# Minibinder replacements against an HTH arsR-type protein

The target was an HTH arsR-type domain-containing protein from Candidatus Woesearchaeota.

Target sequence: MQMSAKQTPKQTLASARHSPRMLAAFYKALGDEQRLAILRQLAQQGEQCICDIAHSLGRDQSVAYRHIRMLEAAGLVLTRKDGPYLLCRIAPGAKKHLEEPPCLKASRRR

Starting binder sequence: SKKERKEAVKEEIKEARKAFKNIFPELVELLEKLLEVLDSGNEKEKEEIVKEIKKRAKEIAKKRNPFLAWFLMNLAEEVLQ

The two are predicted to dock like this:
Amino acid sequence: MQMSAKQTPKQTLASARHSPRMLAAFYKALGDEQRLAILRQLAQQGEQCICDIAHSLGRDQSVAYRHIRMLEAAGLVLTRKDGPYLLCRIAPGAKKHLEEPPCLKASRRR
Amino acid sequence: SKKERKEAVKEEIKEARKAFKNIFPELVELLEKLLEVLDSGNEKEKEEIVKEIKKRAKEIAKKRNPFLAWFLMNLAEEVLQ
């Protein structure tokens, strides 16, 4: 008898690429320097409110929101409301790839 | 079918090339090589290009963005199928 109620969606970047409708959205989301900067910031700092993202970009929140919506549509980012704040984080499928980067310091530097 | 998969991979490479044209010209060059090998390369040429792309993707992950590196590695693997 399975007691786990936790749902674990298996949405990977490879999975997103295999959907015909997601293909164009996926590559369009990656084809912008500001959206890539958002992904780097979220990967390095964890969950951030959209206000902090906008500040880091030097843009207003409506611009940051549009970028976040494109990243969300591509399966790269998830959002949640926390009271008046919109919080953004790397989607679990995308985060897995960040945690398995190519050969880092533990084995390669020494 | 195998022909349909090859055409889908070609379309994916073209979409990626279009998306990265202005921000990563070195990725565009790699994608051009993938298109050439997919159209006319034998299996050995395909494996050699994929190996080179994986090597360059590791450098991109270290310097710029691990998402681009991971995506490039996965796209190159699709060429082998």
């Amino acid at each position: 008898m399975q007691m786990s109620a936790k749902q674990t969606p298996k949405q990977t970047l490879a999975s997103a690429r295999h959907s015909p409708r997601m293909l164009a959205a996926f590559y369009k989301a990656l084809g912008d320097e500001q959206r890539l900067a958002i992904l780097r910031q979220l990967a390095q700092q964890g969950e951030q409110c959209i206000c902090d993202i906008a500040h880091s970009l030097g843009r207003d929140q409506s611009v940051a929101y549009r970028h976040i919506r494109m990243l969300e549509a591509a399966g790269l980012v998830l959002t949640r409301k926390d009271g008046p704040y919109l919080l953004c984080r790397i989607a679990p499928g995308a985060k897995k790839h960040l945690e398995e980067p190519p050969c880092l310091k533990a084995s390669r530097r020494r | 079918s195998k022909k349909e998969r090859k055409e889908a991979v070609k379309e994916e490479i073209k979409e990626a090339r279009k998306a990265f044209k202005n921000i990563f010209p070195e990725l565009v060059e790699l994608l051009e090589k993938l298109l050439e090998v997919l159209d006319s390369g034998n299996e050995k040429e395909k494996e050699e290009i994929v190996k080179e792309i994986k090597k360059r993707a590791k450098e991109i992950a270290k310097k710029r963005n691990p998402f681009l590196a991971w995506f490039l590695m996965n796209l190159a693997e699709e060429v082998l199928q």

All structures and binding outcomes here were computed, and none were measured.

## 1. F67D, W70T

In helix 4 of the starting binder, the first template, F67 lay against target L39, L76, I90, A94 and L98, while W70 touched and hydrogen-bonded to target H97. In predicted binding, the advantage went to the template. The mutant could not be placed reliably, probably because removing both rings cost nonpolar packing.

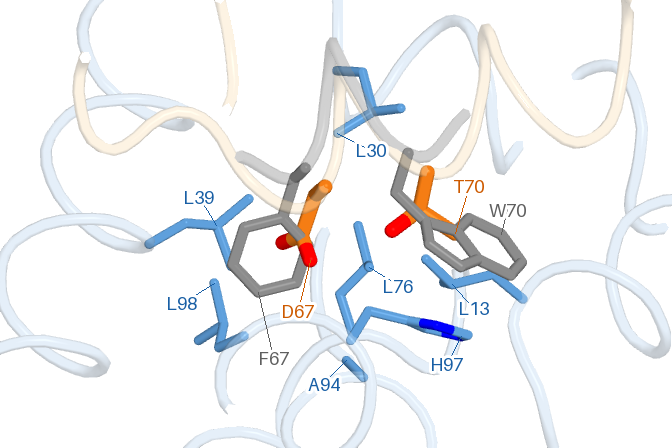
F67D and W70T overlaid on the template's pose, with old side chains gray, new ones orange and target residues, including L76, H97 and L98, blue. In every panel, a dashed line is a polar contact in that particular model; the text counts only contacts that most of the models share.

## 2. E12Q, R64Y, E78L

Binder E12 and E78 formed salt bridges with target R17, and binder R64 made a backbone hydrogen bond to target R40. The mutant was predicted to lower affinity. Its docking was uncertain. Neutralizing both partners of R17 was a plausible cause, although neither replacement was isolated.

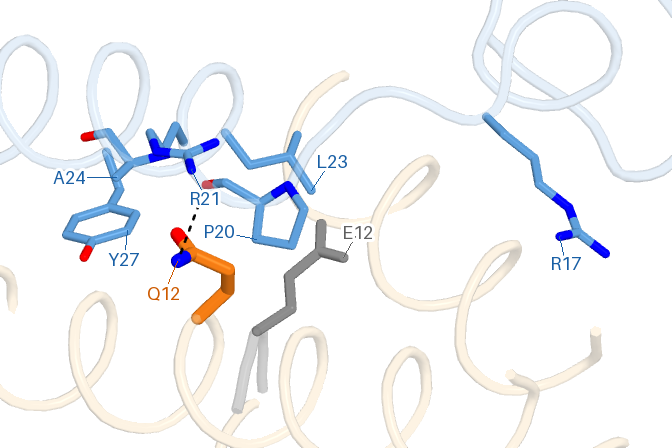
E12Q beside target R17, L23 and Y27.

## 3. A8F

Binder A8, in helix 1, had no consistent target contact. Predicted affinity declined from the template's. No dependable binding pose emerged, and the contacts did not explain the loss.

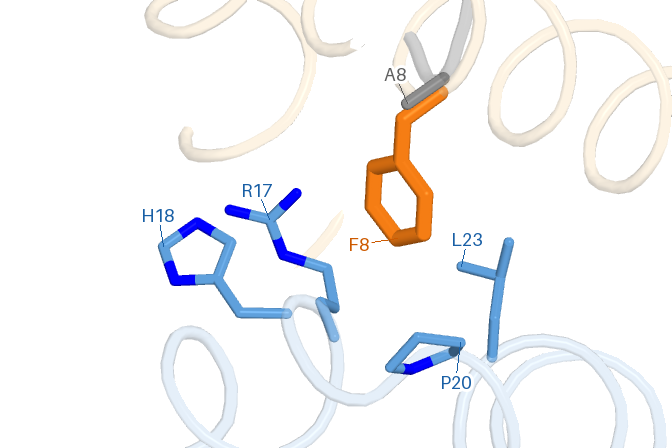
A8F overlaid on the template's pose, near target R17, H18 and L23.

## 4. F20Y

Binder F20, in helix 1, rested on target L30 and G31. The mutant was modelled to bind less strongly than the template. Its placement was unresolved, perhaps because this nonpolar patch accommodated the added hydroxyl poorly.

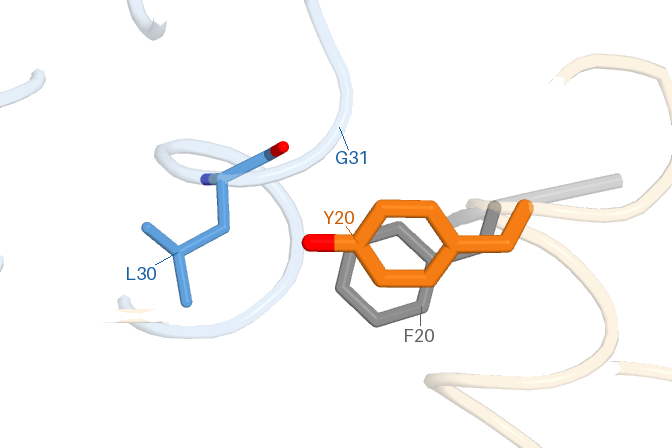
F20Y overlaid on the template's pose, beside target L30 and G31.

## 5. E12Q, E15Q, F20L

In binder helix 1, E12 paired with target R17, both E12 and E15 touched target Y27, and F20 covered target L30 and G31. Per the model, binding moved downward. No trustworthy pose resulted, and either the lost charges or the lost ring could have been responsible.

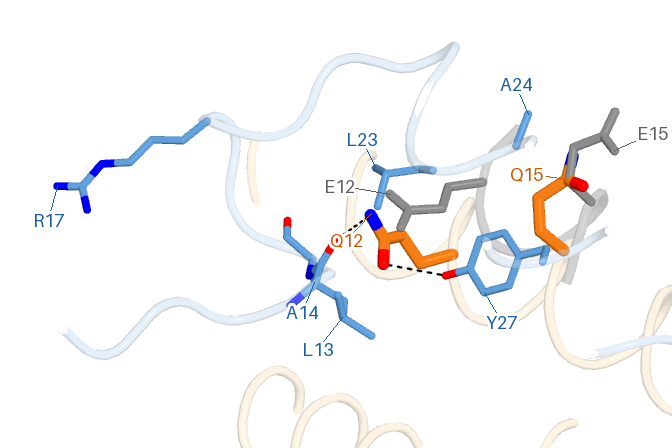
E12Q and E15Q near target R17, L23 and Y27.

## 6. F20L, I23V

Binder F20 met target L30 and G31, and the binder's loop residue I23 met target G31, D32 and E33. The pair seemed unfavorable to predicted binding. The new contacts were uncertain. Every mutant lacking F20 had fared worse, suggesting that its flat, nonpolar ring suited the surface at G31.

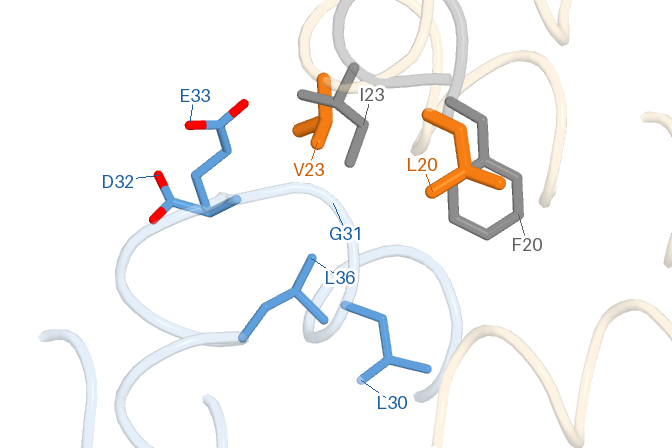
F20L and I23V beside target L30, G31 and E33.

## 7. R64Y

Binder R64, in helix 3, made a backbone hydrogen bond to target R40. Against this single replacement, the template held the predicted advantage. The mutant had no clear pose. A backbone bond need not depend on the side chain, so the cause remained unclear.

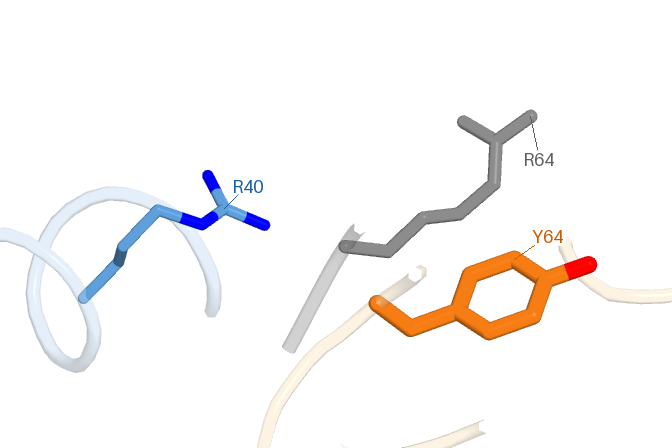
R64Y beside target R40.

## 8. F71V

Binder F71, in helix 4, pressed against target F26, Y27 and L30. The replacement was predicted to enhance affinity greatly, and the mutant became the template. V71 kept only the Y27 contact, the binder shifted, and its F24 reached target E33. The bulky ring may have prevented a better overall fit.

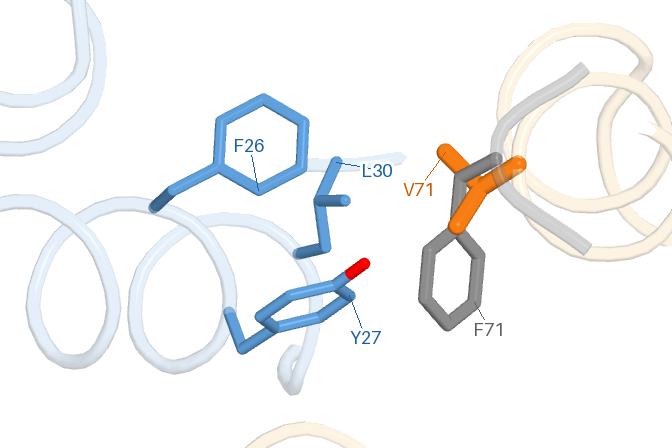
F71V beside target F26, Y27 and L30.

## 9. A8F, R64Y, N65H

Binder A8 lacked a steady contact, R64 now had a salt bridge to target E33 besides its bond to target R40, and loop residue N65 touched target L36 and hydrogen-bonded to its backbone. Predicted affinity improved, and all three replacements were carried forward.

The pose shifted again. F8 met target H18 and L23, while H65 kept the L36 interactions and added target R40. Y64 only grazed R40, and binder F67 left target A94. New packing may have outweighed the lost salt bridge. A8F and R64Y had each hurt the starting binder, so their effects apparently depended on context.

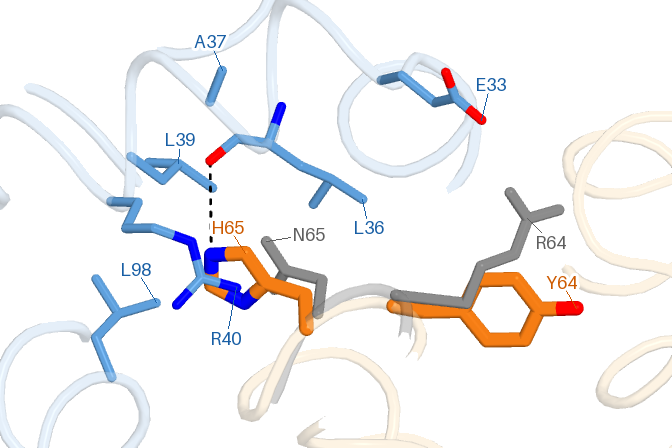
N65H and R64Y near target E33, L36 and R40.

## 10. L68I, N74A, E78S

In binder helix 4, L68 touched target L36, N74 brushed target R17, and E78 formed a salt bridge with R17. The mutant was expected to bind about as strongly as the template, which was retained.

I68 touched target L30 and L36, A74 still brushed R17, and S78 hydrogen-bonded to it. Binder F8 and E15 gained contacts while F20 and F24 lost some, so the changes may have cancelled out.

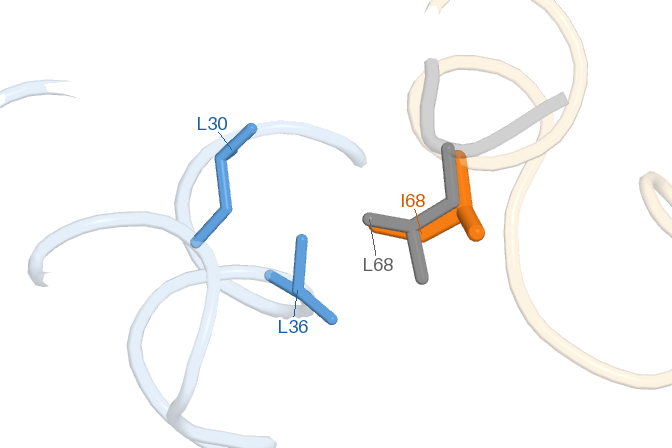
L68I beside target L30 and L36.

## 11. W70N

Binder W70 lay against target H97 and P102 and hydrogen-bonded to the backbone of target E100. Modelled binding fell relative to the template. N70 bonded to the H97 backbone but lost the packing, and both binder salt bridges to target R17 disappeared. A small amide probably could not replace the broad indole surface.

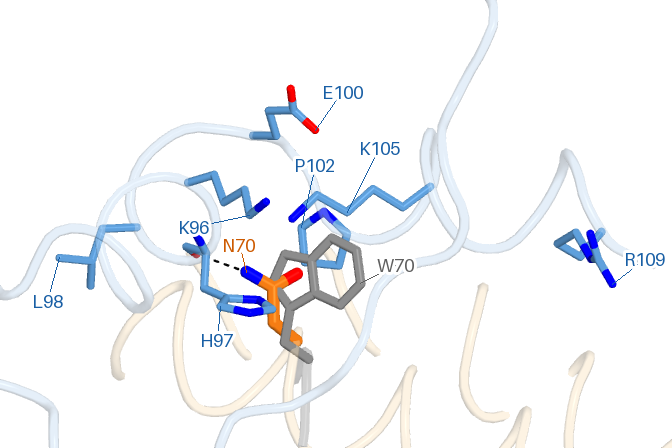
W70N near target H97, E100 and P102.

## 12. I23V, N74E

Binder I23 only skimmed target G31 and E33, as N74 did target R17. Together the replacements appeared highly favorable to predicted binding, and the mutant became the template.

V23 skimmed G31, while E74 packed against and hydrogen-bonded to target H97. Binder F8, K54 and A61 gained contacts with target R17, L104 and P101, respectively. Glutamate's longer reach plausibly helped, but its share could not be separated from that of I23V.

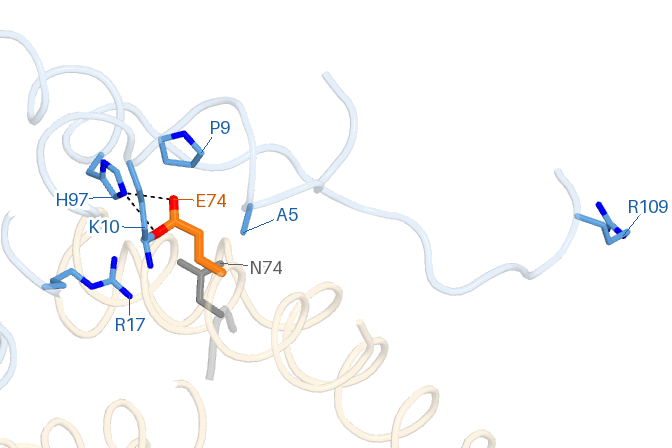
N74E near target R17 and H97.

## 13. A16Q, A61L, F67R

Binder A16 touched target Y27, A61 touched target P101, and F67 sat among target L13, F26, L30, L76, A94, H97 and L98. The predicted advantage went to the template by a wide margin. No reliable complex emerged. Arginine probably suited the largely nonpolar pocket poorly, and enlarging the alanines may have added crowding.

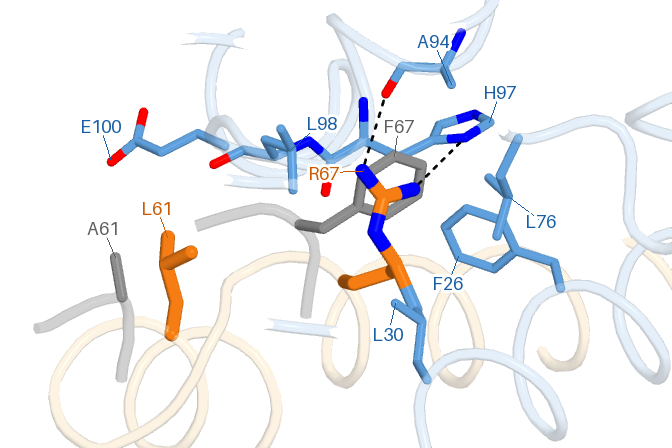
F67R and A61L near target F26, L76, L98 and E100.

## 14. V71Y

Binder V71 contacted target F26 and Y27. The replacement was predicted to lower affinity sharply. The mutant's position was unresolved. Both tyrosine and phenylalanine fared far worse than valine here, suggesting too little room for a ring.

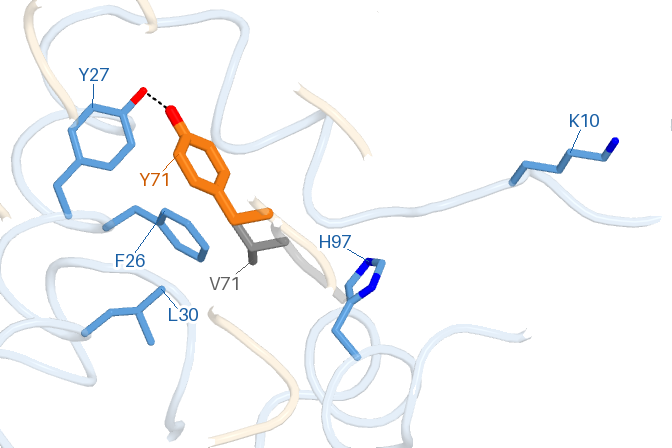
V71Y beside target F26, Y27 and L30.

## 15. E74R

Binder E74 touched and hydrogen-bonded to target H97. Computed affinity declined from the template's. R74 bonded to target Y27 instead, the pose shifted, and the losses included binder E12's salt bridge to target R17. The longer, positive side chain may have drawn the binder out of register.

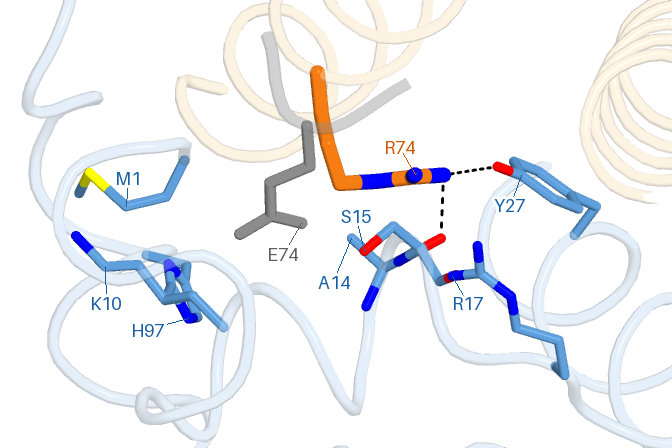
E74R near target R17, Y27 and H97.

## 16. K58N

Binder K58, in helix 3, lay along target E100 and formed a salt bridge with it. The mutant was modelled to bind far less strongly than the template. N58 made no lasting contact, and binder F8, A61 and P66 parted from target L23, P101 and L98, respectively. Lysine's length and charge probably anchored this target loop.

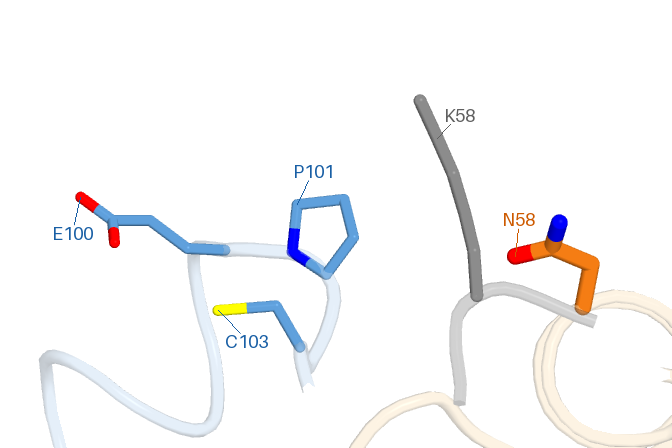
K58N near target E100, P101 and C103.

## 17. Y64H, F67V

Binder Y64 grazed target R40, while F67 filled the target's nonpolar pocket. Per the model, binding moved downward.

H64 made a backbone hydrogen bond to R40. V67 kept the backbone bond with target H97 but packed only against target L30. Binder H65 and P66 gained contacts, although H65 lost its hydrogen bond to target L36. An underfilled pocket was the likeliest cause, though F67V was not tested alone.

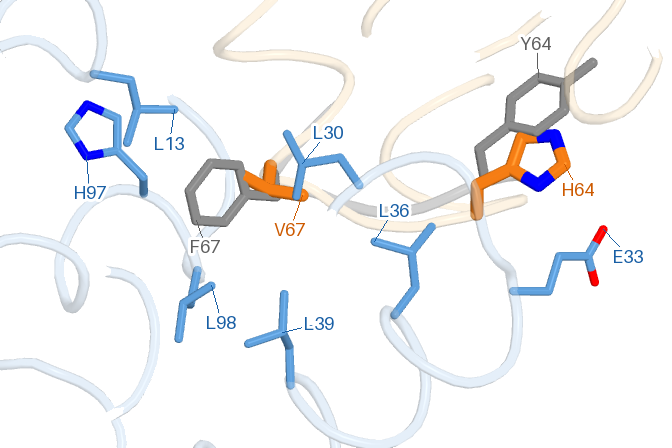
F67V and Y64H near target L30, L36 and H97.

## What the predictions favored

Mutant 12 was the best overall and was predicted to bind far better than the starting binder. It carried A8F, I23V, R64Y, N65H, F71V and N74E.

Final binder sequence: SKKERKEFVKEEIKEARKAFKNVFPELVELLEKLLEVLDSGNEKEKEEIVKEIKKRAKEIAKKYHPFLAWVLMELAEEVLQ

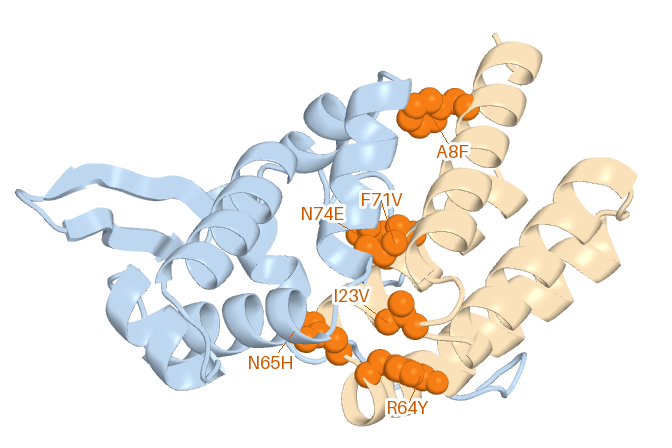
The final complex, with the target pale blue, the binder pale orange and side chains that differ from the start as orange spheres.

The predictions favored three aromatic anchors on the binder: F20 over target L30 and G31, F67 in the pocket around target F26, L76 and L98, and W70 against target H97, P101 and P102. The evidence for F67 came only from combined replacements. Binder position 71 did best with a small nonpolar valine beside target F26 and Y27.

Around this core, the predictions favored binder K58 paired with target E100, E74 at target H97 and, less certainly, E12 at target R17. They disfavored a ring at binder position 71, tyrosine at 20, arginine at 74 and a short amide at 58 or 70, as well as combinations that made position 67 small or charged.